Mutations in a minibinder against a RelE/ParE family toxin

The target was a bacterial RelE/ParE family toxin from a type II toxin-antitoxin system.

Target sequence: MPETRVIFFQDDRGEVPVLKWLNKLLKQDRKGYANCIARIEQLAEYGFELRRPAADFLRDGIYELRAKHIRVQYRILYFFHGQNVVILAHAIIKEDNQVPEREIDLALTYKNLFILNSEVHTYIESEEETDEEN

Starting binder sequence: MLSRIARRLRLLARLVFRQASQARKNGNEKAAEEALDFFLEVAREKLGPNFPEFQKLLEKTSSPSSYMKVAEKFEKRFAESQ

This is the structural model for those sequences.
Amino acid sequence: MPETRVIFFQDDRGEVPVLKWLNKLLKQDRKGYANCIARIEQLAEYGFELRRPAADFLRDGIYELRAKHIRVQYRILYFFHGQNVVILAHAIIKEDNQVPEREIDLALTYKNLFILNSEVHTYIESEEETDEEN
Amino acid sequence: MLSRIARRLRLLARLVFRQASQARKNGNEKAAEEALDFFLEVAREKLGPNFPEFQKLLEKTSSPSSYMKVAEKFEKRFAESQ
């Protein structure tokens, strides 16, 4: 079965919000980080077939990927580009019963920027030449 | 069983390489090293008795990009071995 391609959204300043968030989380909460990584791996494997409790739809094409450790809940907001590509846009530590509207709006802003110019907003690692992945 | 583990390690290697590359681009060598150390911890756990061969292949390289290539090589070996 072909894997779903996971792409990290890159903003206009060259920052990669979800990777920056993951780097911070690894330093502060290694187990929470491990649980987030495991969910990203599941998203790469199952793509649009990933369901509750791991993922859920929010609105306007924005989905949430769910992870937790002890009492801390993590959310990685993402959207699809076709059936085989997913874009990780924004990540938070959830402090309320619901993902705040402002966080969904930010992910939606990133989605709209990506749709307008996907090449500019696709993070590509620069250490060596990369081949396209299936 | 082993081919599924190798496939998931290849996916993890790609994620960790991207994370480490971003951290180094921002001048954060410590974060890059932590991401790569996390990958090795998972690989040791998942590969068990197969980890020494995997680690030996990694030690022949000094580049984070090589982790992804070594994981891909391991995935192909297990896929062929049935």
């Amino acid at each position: 079965m072909p894997e779903t391609r996971v792409i990290f959204f890159q903003d206009d300043r060259g920052e990669v919000p979800v990777l920056k968030w993951l780097n911070k989380l690894l330093k502060q909460d290694r187990k929470g980080y491990a649980n987030c990584i495991a969910r990203i791996e599941q998203l790469a494997e199952y793509g649009f077939e990933l369901r509750r409790p791991a993922a859920d739809f929010l609105r306007d094409g924005i989905y949430e990927l769910r992870a937790k450790h002890i009492r801390v809940q993590y959310r990685i907001l993402y959207f699809f580009h076709g059936q085989n590509v997913v874009i990780l846009a924004h990540a938070i530590i959830k402090e309320d019963n619901q993902v705040p509207e402002r966080e969904i709006d930010l992910a939606l802003t990133y989605k709209n920027l990506f749709i307008l110019n996907s090449e500019v907003h696709t993070y590509i690692e620069s250490e060596e030449e990369t081949d396209e992945e299936n | 069983m082993l081919s599924r583990i190798a496939r998931r390690l290849r996916l993890l290697a790609r994620l960790v390489f991207r994370q480490a590359s971003q951290a180094r681009k921002n001048g954060n060598e410590k974060a890059a090293e932590e991401a790569l150390d996390f990958f090795l911890e998972v690989a040791r756990e998942k590969l068990g008795p197969n980890f020494p061969e995997f680690q030996k292949l990694l030690e022949k390289t000094s580049s984070p990009s090589s982790y992804m290539k070594v994981a891909e090589k391991f995935e192909k070996r297990f896929a062929e071995s049935q």

Nothing was measured in a laboratory, and every structure and outcome here is a computed prediction.

The first candidate changed R to Q at position 18, in the binder's first helix, and was a better predicted binder than the starting design. The arginine had lain against target F8, Y123 and E125, forming a salt bridge with E125 and a hydrogen bond to the backbone of target V6. Glutamine lost the V6 bond but kept the three other neighbours, now hydrogen bonding to E125. Binder R7 also gained a salt bridge with target E45. A shorter, neutral polar side chain apparently suited this partly aromatic site. This design became the template, the basis for further mutations and comparisons.

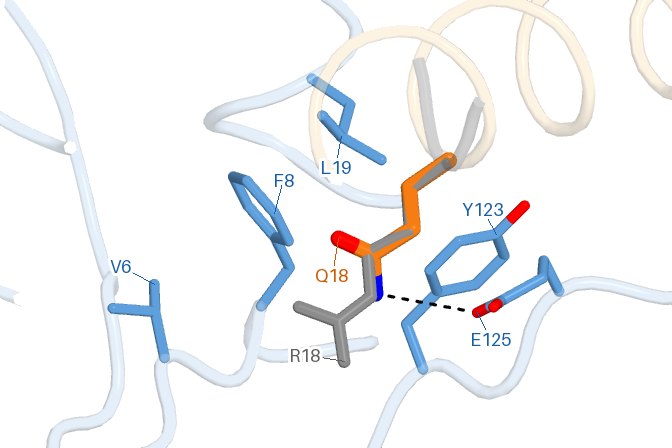
R to Q at position 18, with the old side chain in gray, the new one in orange, and target V6, F8, L19, Y123 and E125 in blue. Each close-up shows one of several predicted models, with close polar atoms joined by dashes; the description keeps to bonds found in a majority of the models.

With Q to G at position 19, the next candidate came out far behind in the prediction. Binder Q19 had rested against target L19, N23 and Y33 and hydrogen bonded to the latter two. Glycine offered only a backbone hydrogen bond to N23. Removing the side chain with nothing to replace it probably left this part of the interface underfilled.

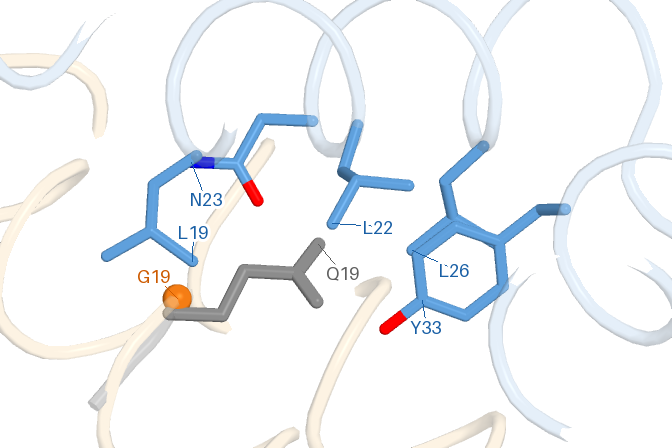
Q to G at position 19, beside target L19, N23 and Y33.

Changing Q to I at position 19 gave a poorer predicted binder. Isoleucine preserved contact with target L19 and Y33, but its hydrocarbon side chain could not hydrogen bond to N23 or Y33. Binder Q18 also lost its bond to target E125. The penalty was smaller than with glycine, suggesting that both the bulk and the amide of glutamine contributed.

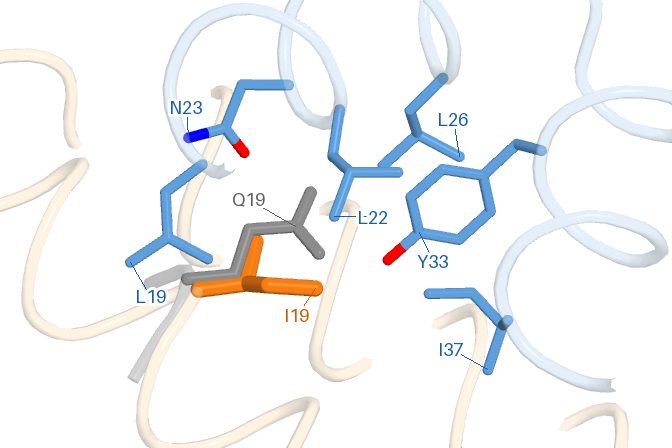
Q to I at position 19, with target L19, N23, Y33 and I37.

The mutation R to I at position 4 left the prediction about where it was. Neither side chain made lasting contact with the target from this early part of the first helix, which may be why losing the charge mattered so little. The template kept R4.

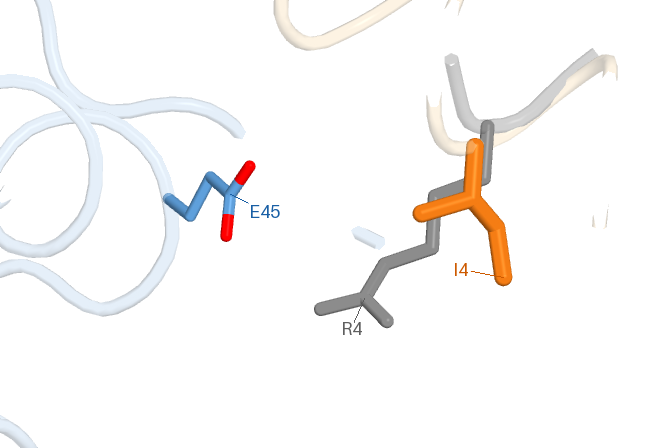
R to I at position 4, shown with target E45.

A candidate with R to Y at position 8 underperformed badly in silico. Binder R8 had formed salt bridges with target E41 and E45. Tyrosine instead lay against target I37 and A38 and hydrogen bonded to the backbone of A34, and the binder shifted on the target. Binder R7 and L11 found new partners, but binder L15, F17 and Q18 lost contact with target I40, E125 and F8, respectively. An uncharged ring seemed a poor match for the acidic patch, with effects that ran along the helix.

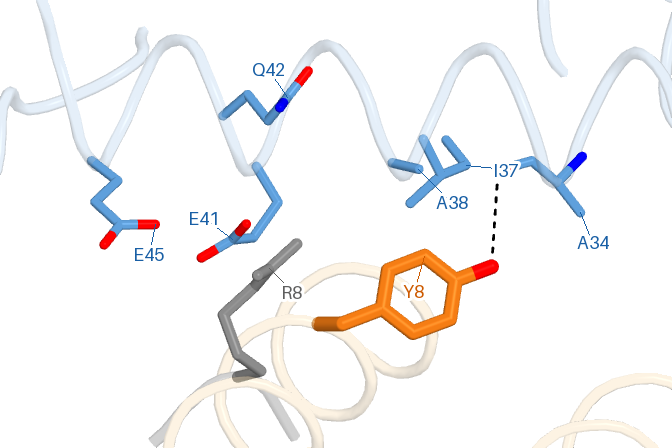
R to Y at position 8, among target A34, I37, A38, E41 and E45.

The next candidate combined Q to L at position 18, Q to N at position 19 and N to G at position 26, and was expected to be a much weaker binder. It could not be placed reliably on the target, so there were no new contacts to inspect. In the template, the two glutamines had hydrogen bonded to target E125, N23 and Y33, whereas binder N26 only grazed target E15. That made the glutamine mutations the likelier causes, although none of the three was tested alone.

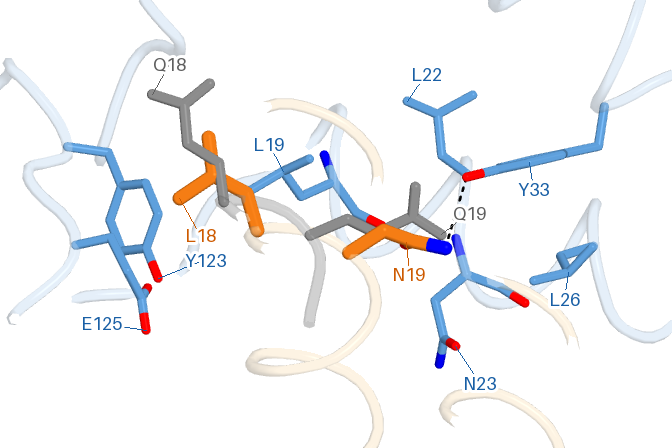
Q to N at position 19 and Q to L at position 18, with target L19, N23, Y33, Y123 and E125.

With R to K at position 8, the design finished about level with the template in the prediction and was not kept. Lysine only brushed target E41, losing both of the arginine's salt bridges, and the bridge from binder R7 to target E45 went too. Those particular pairings therefore looked dispensable. Set beside the tyrosine result, this suggested that a flexible, positive side chain near the acidic patch was enough.

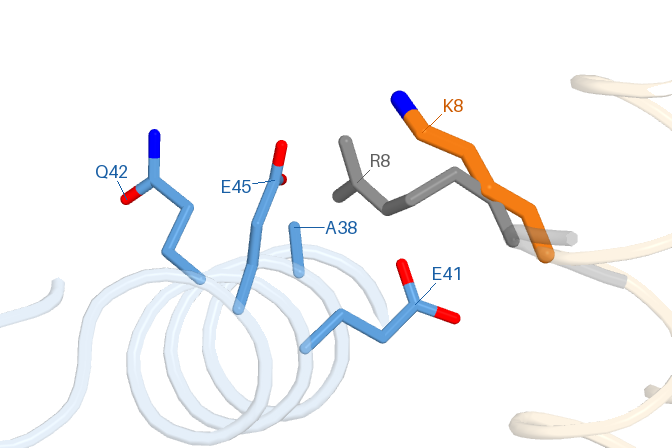
R to K at position 8, near target A38, E41, Q42 and E45.

Together, L to I at position 11, A to M at position 31 and A to V at position 35 outperformed the template in silico. Binder L11 had touched target E3, and isoleucine added target E41 and A44. In the second helix, methionine kept the alanine's contact with target N23 and extended to K27, while valine settled against target L26, which alanine had hardly reached. Binder L12 also gained contact with target E41, though binder Q18 lost its hydrogen bond to target E125. Fuller nonpolar packing was a plausible explanation, but no single mutation could be credited. All three entered the template.

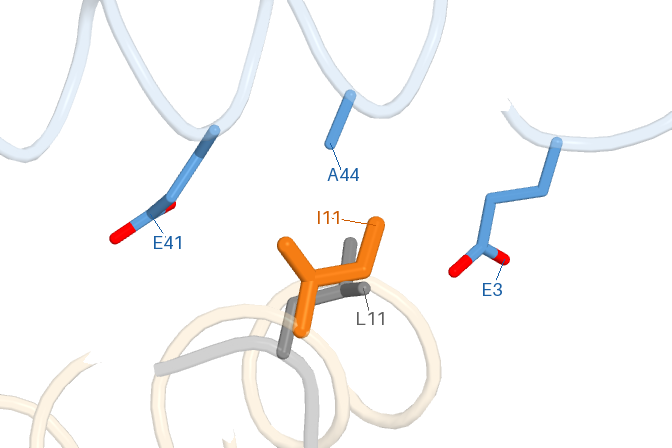
L to I at position 11, with target E3, E41 and A44.

Changing E to D at position 41 of the binder made no real difference to predicted binding. Both acids formed a salt bridge with target R30, whose long, flexible side chain presumably accommodated the shorter partner. The template retained glutamate.

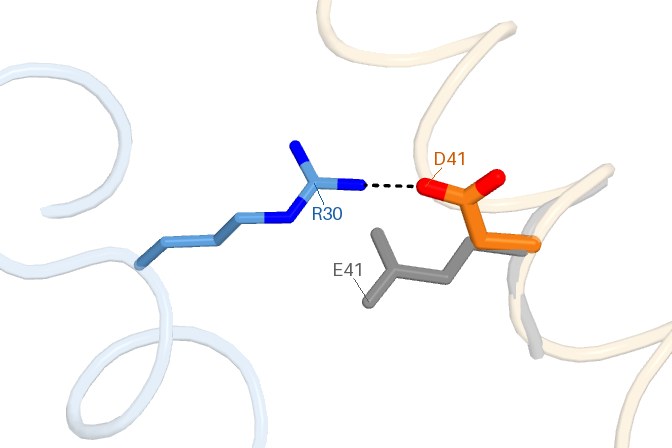
E to D at binder position 41, beside target R30.

A candidate carrying F to Y at position 17, S to K at position 21 and F to L at position 38 was a far poorer predicted binder. No dependable arrangement of the complex emerged. Previously, binder F17 and S21 had both touched target E125, and binder F38 had covered target R30, Y33 and A34. Leucine may have been too small to replace that ring, or the larger residues at 17 and 21 may have crowded the target loop, but the effects could not be separated.

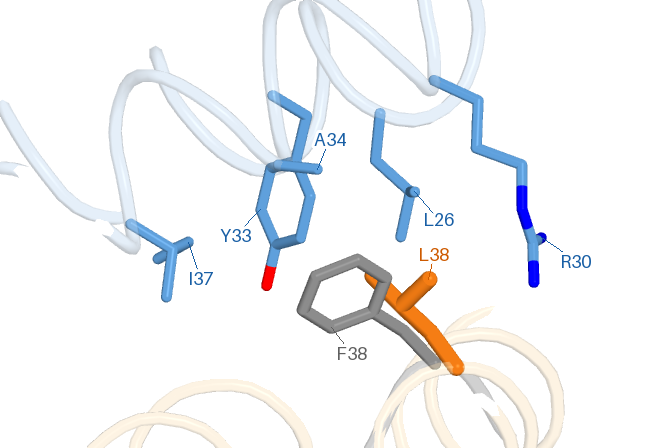
F to L at position 38, with target L26, R30, Y33, A34 and I37.

The combination of R to E at position 8, Q to R at position 19 and S to E at position 21 fell far behind in the prediction. Its position on the target was also uncertain, leaving only the old contacts as a guide. Position 8 had faced target E41 and E45, and position 21 had touched target E125, so both new glutamates risked charge repulsion. Arginine may also have been too long for the site that binder Q19 had occupied between target L19, N23 and Y33.

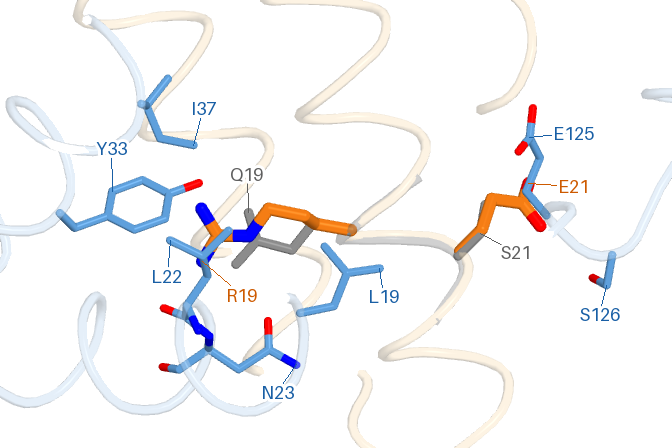
Q to R at position 19 and S to E at position 21, laid onto the template's pose, with target L19, N23, Y33, E125 and S126.

The candidate with M to A at position 68 was expected to be a stronger binder and became the template. Neither residue at this site in the fourth helix had sustained contact with the target. Elsewhere, binder R8 gained a hydrogen bond to the backbone of target A38. The effect was presumably indirect, and the contacts did not explain how it arose.

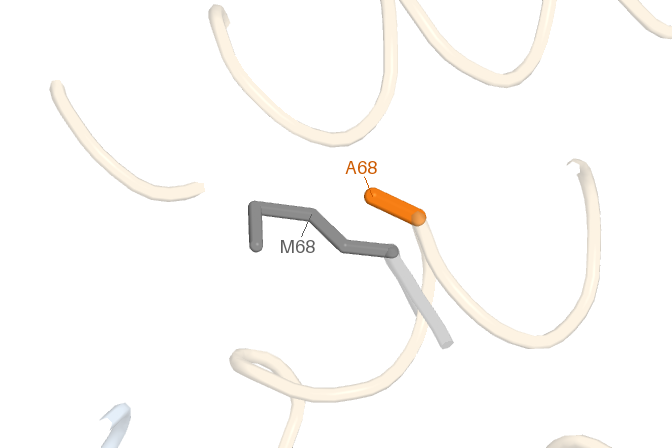
M to A at position 68, with no target residue near enough to draw.

Mutating R to I at position 10 caused the design to underperform in silico. Arginine had formed a salt bridge with target E3, whereas isoleucine found no regular partner. Binder R8 lost its bond to target A38 and its close packing against E41, and binder Q18 lost packing against target Y123. A new contact between binder F38 and target I37 evidently did not compensate. The charge pair at position 10 may have helped to seat the first helix.

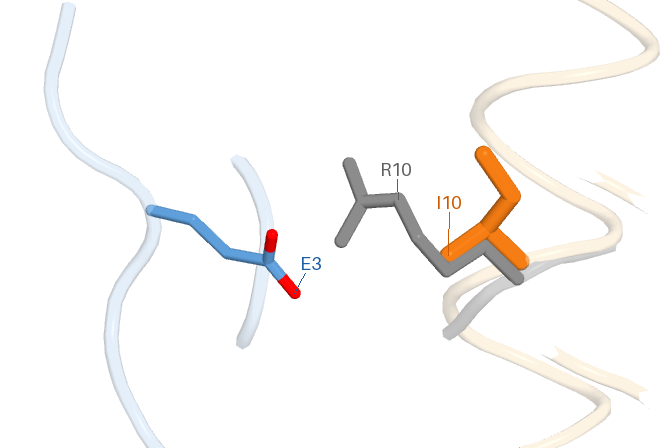
R to I at position 10, beside target E3.

With D to N at position 37, predicted binding was essentially unchanged, and the template stayed as it was. Both side chains only skimmed target R30, so the negative charge had probably contributed little. Binder M31 lost a contact with target L26 at no apparent cost.

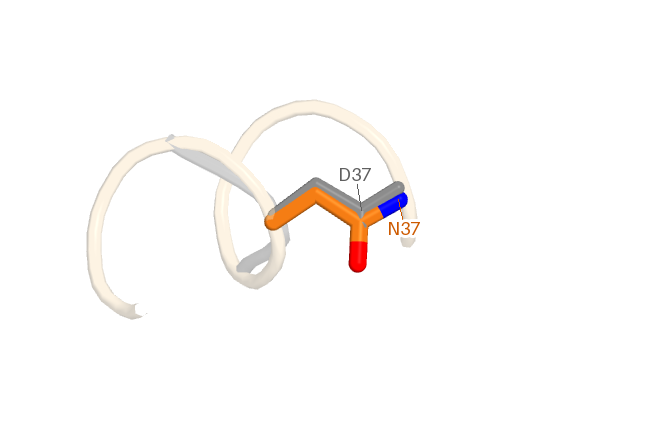
D to N at position 37, with no target residue within drawing range.

Next came Q to N at position 18, Q to G at position 19 and L to M at position 40, which made a much poorer predicted binder. Asparagine touched target L19 and Y123 but lacked the glutamine's contacts with F8 and E125. Glycine again made only a backbone hydrogen bond to target N23, and position 40 had no stable partner before or after. Binder R8, L12 and Q22 lost contacts as well. The glycine mutation had been very damaging alone in an earlier template and could account for much of this result, so the cost of asparagine remained unclear.

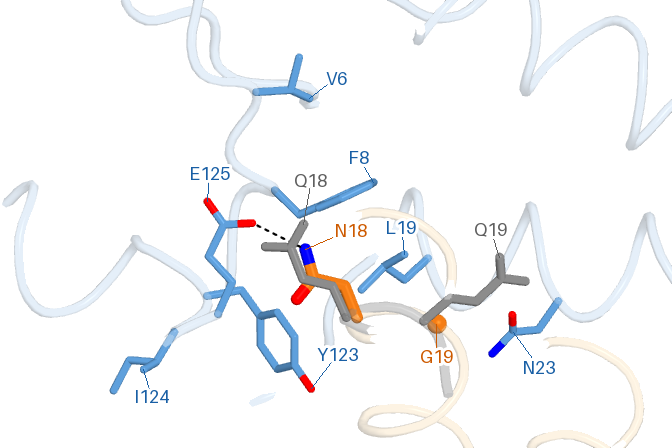
Q to N at position 18 and Q to G at position 19, with target F8, L19, N23, Y123 and E125.

Another candidate joined F to L at position 17, Q to G at position 19 and Q to Y at position 22, and it performed about as well as the template in silico. Leucine maintained the contact with target E125, and glycine was limited to its backbone bond with target N23. Tyrosine gave up binder Q22's hydrogen bond to N23 but stayed against target V16, L19 and Y123, while reaching K20 and hydrogen bonding to E15. Binder S21 gained a hydrogen bond to target Y123, and binder R8 and Q18 lost some contacts. The broader footprint of tyrosine may have offset the missing side chain at position 19, although it was never tested alone. These mutations were not carried forward.

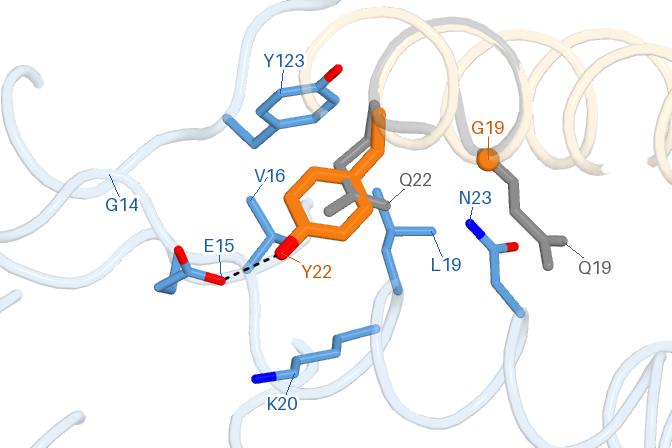
Q to Y at position 22 and Q to G at position 19, among target E15, V16, L19, K20, N23 and Y123.

A design with R to K at position 14, S to A at position 62 and S to P at position 63 came out behind in the prediction. Binder R14 had formed a salt bridge with target E125 despite lying near the like charge of target R5. Lysine lost that bridge and made only glancing contact with target E3, and binder R8 lost packing against target E41. In the binder's loop, position 62 had no lasting target contact either way, while proline removed a faint one with target E128. The lost bridge was a plausible cause, but proline could also have strained the loop.

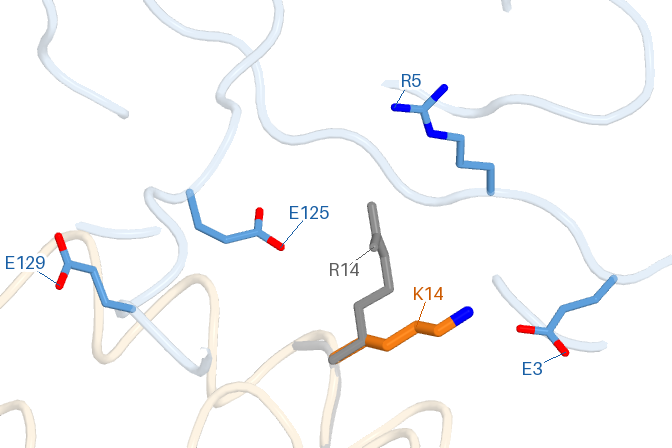
R to K at position 14, with target E3, R5, E125 and E129.

The mutation E to L at position 34 produced neither a better nor a poorer predicted binder and was not adopted. Glutamate had sat at the edge of target L26 and K27. Leucine made firmer contact with L26, but binder M31 lost its own contact there, so one nonpolar contact may simply have replaced another.

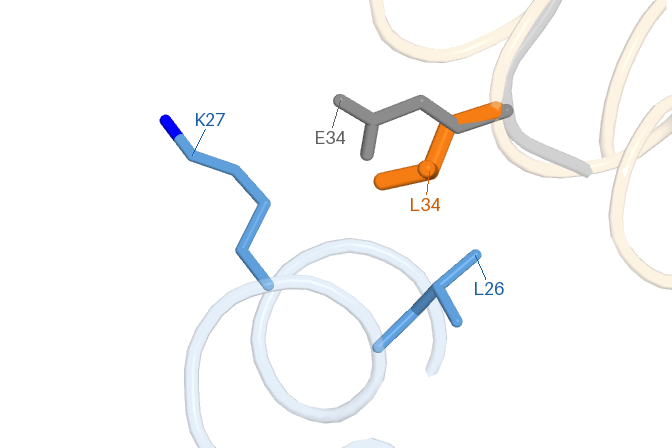
E to L at position 34, beside target L26 and K27.

The best design overall was the template that carried R to Q at position 18, L to I at position 11, A to M at position 31, A to V at position 35 and M to A at position 68. It was a far better predicted binder than the starting design, and its interface was modelled with confidence.

Final binder sequence: MLSRIARRLRILARLVFQQASQARKNGNEKMAEEVLDFFLEVAREKLGPNFPEFQKLLEKTSSPSSYAKVAEKFEKRFAESQ

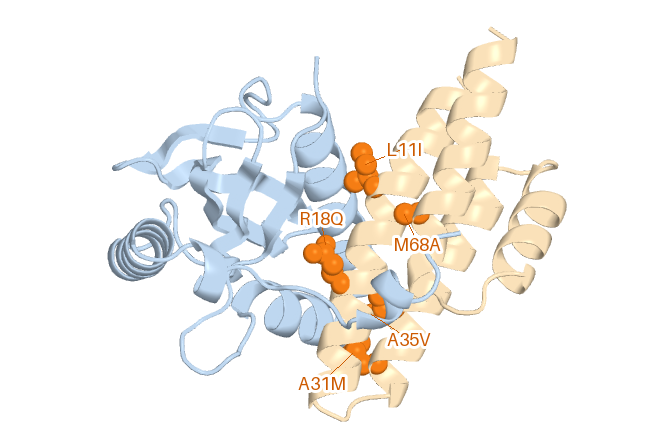
The whole final complex, with the target in pale blue, the binder in pale orange and the side chains that differ from the start as orange spheres.

The predictions favored an interface carried mainly by the binder's first helix, with positive side chains facing the target's acids. Binder R7 and R10 paired with target E3, R8 with target E41 and E45, and R14 with target E125. Lysine served about as well at position 8. Between these charges, nonpolar residues supplied the packing, with binder I11 against target E3, E41 and A44, and binder L15 against target V6, F8 and I40. Further along, the predictions favored glutamine at position 18, facing target F8, Y123 and E125, and at position 19, facing target L19, N23 and Y33, where it could both fill space and form hydrogen bonds. Binder Q22 covered target V16, L19 and Y123, and tyrosine there remained worth testing alone.

On the second helix, the favored design set nonpolar M31, V35 and F38 against the target helix running from N23 to A34, with either acid at binder position 41 to meet target R30. Alanine was preferred to methionine at position 68 for reasons that stayed unclear, while binder positions 4, 34 and 37 tolerated the mutations tried. The predictions argued against tyrosine at position 8, isoleucine at position 10, and removing the amide at position 19 without compensation nearby. Less certainly, because they appeared only in combinations, they also argued against acids at positions 8 and 21, lysine at 14, leucine or asparagine at 18, and loss of the aromatic ring at 38.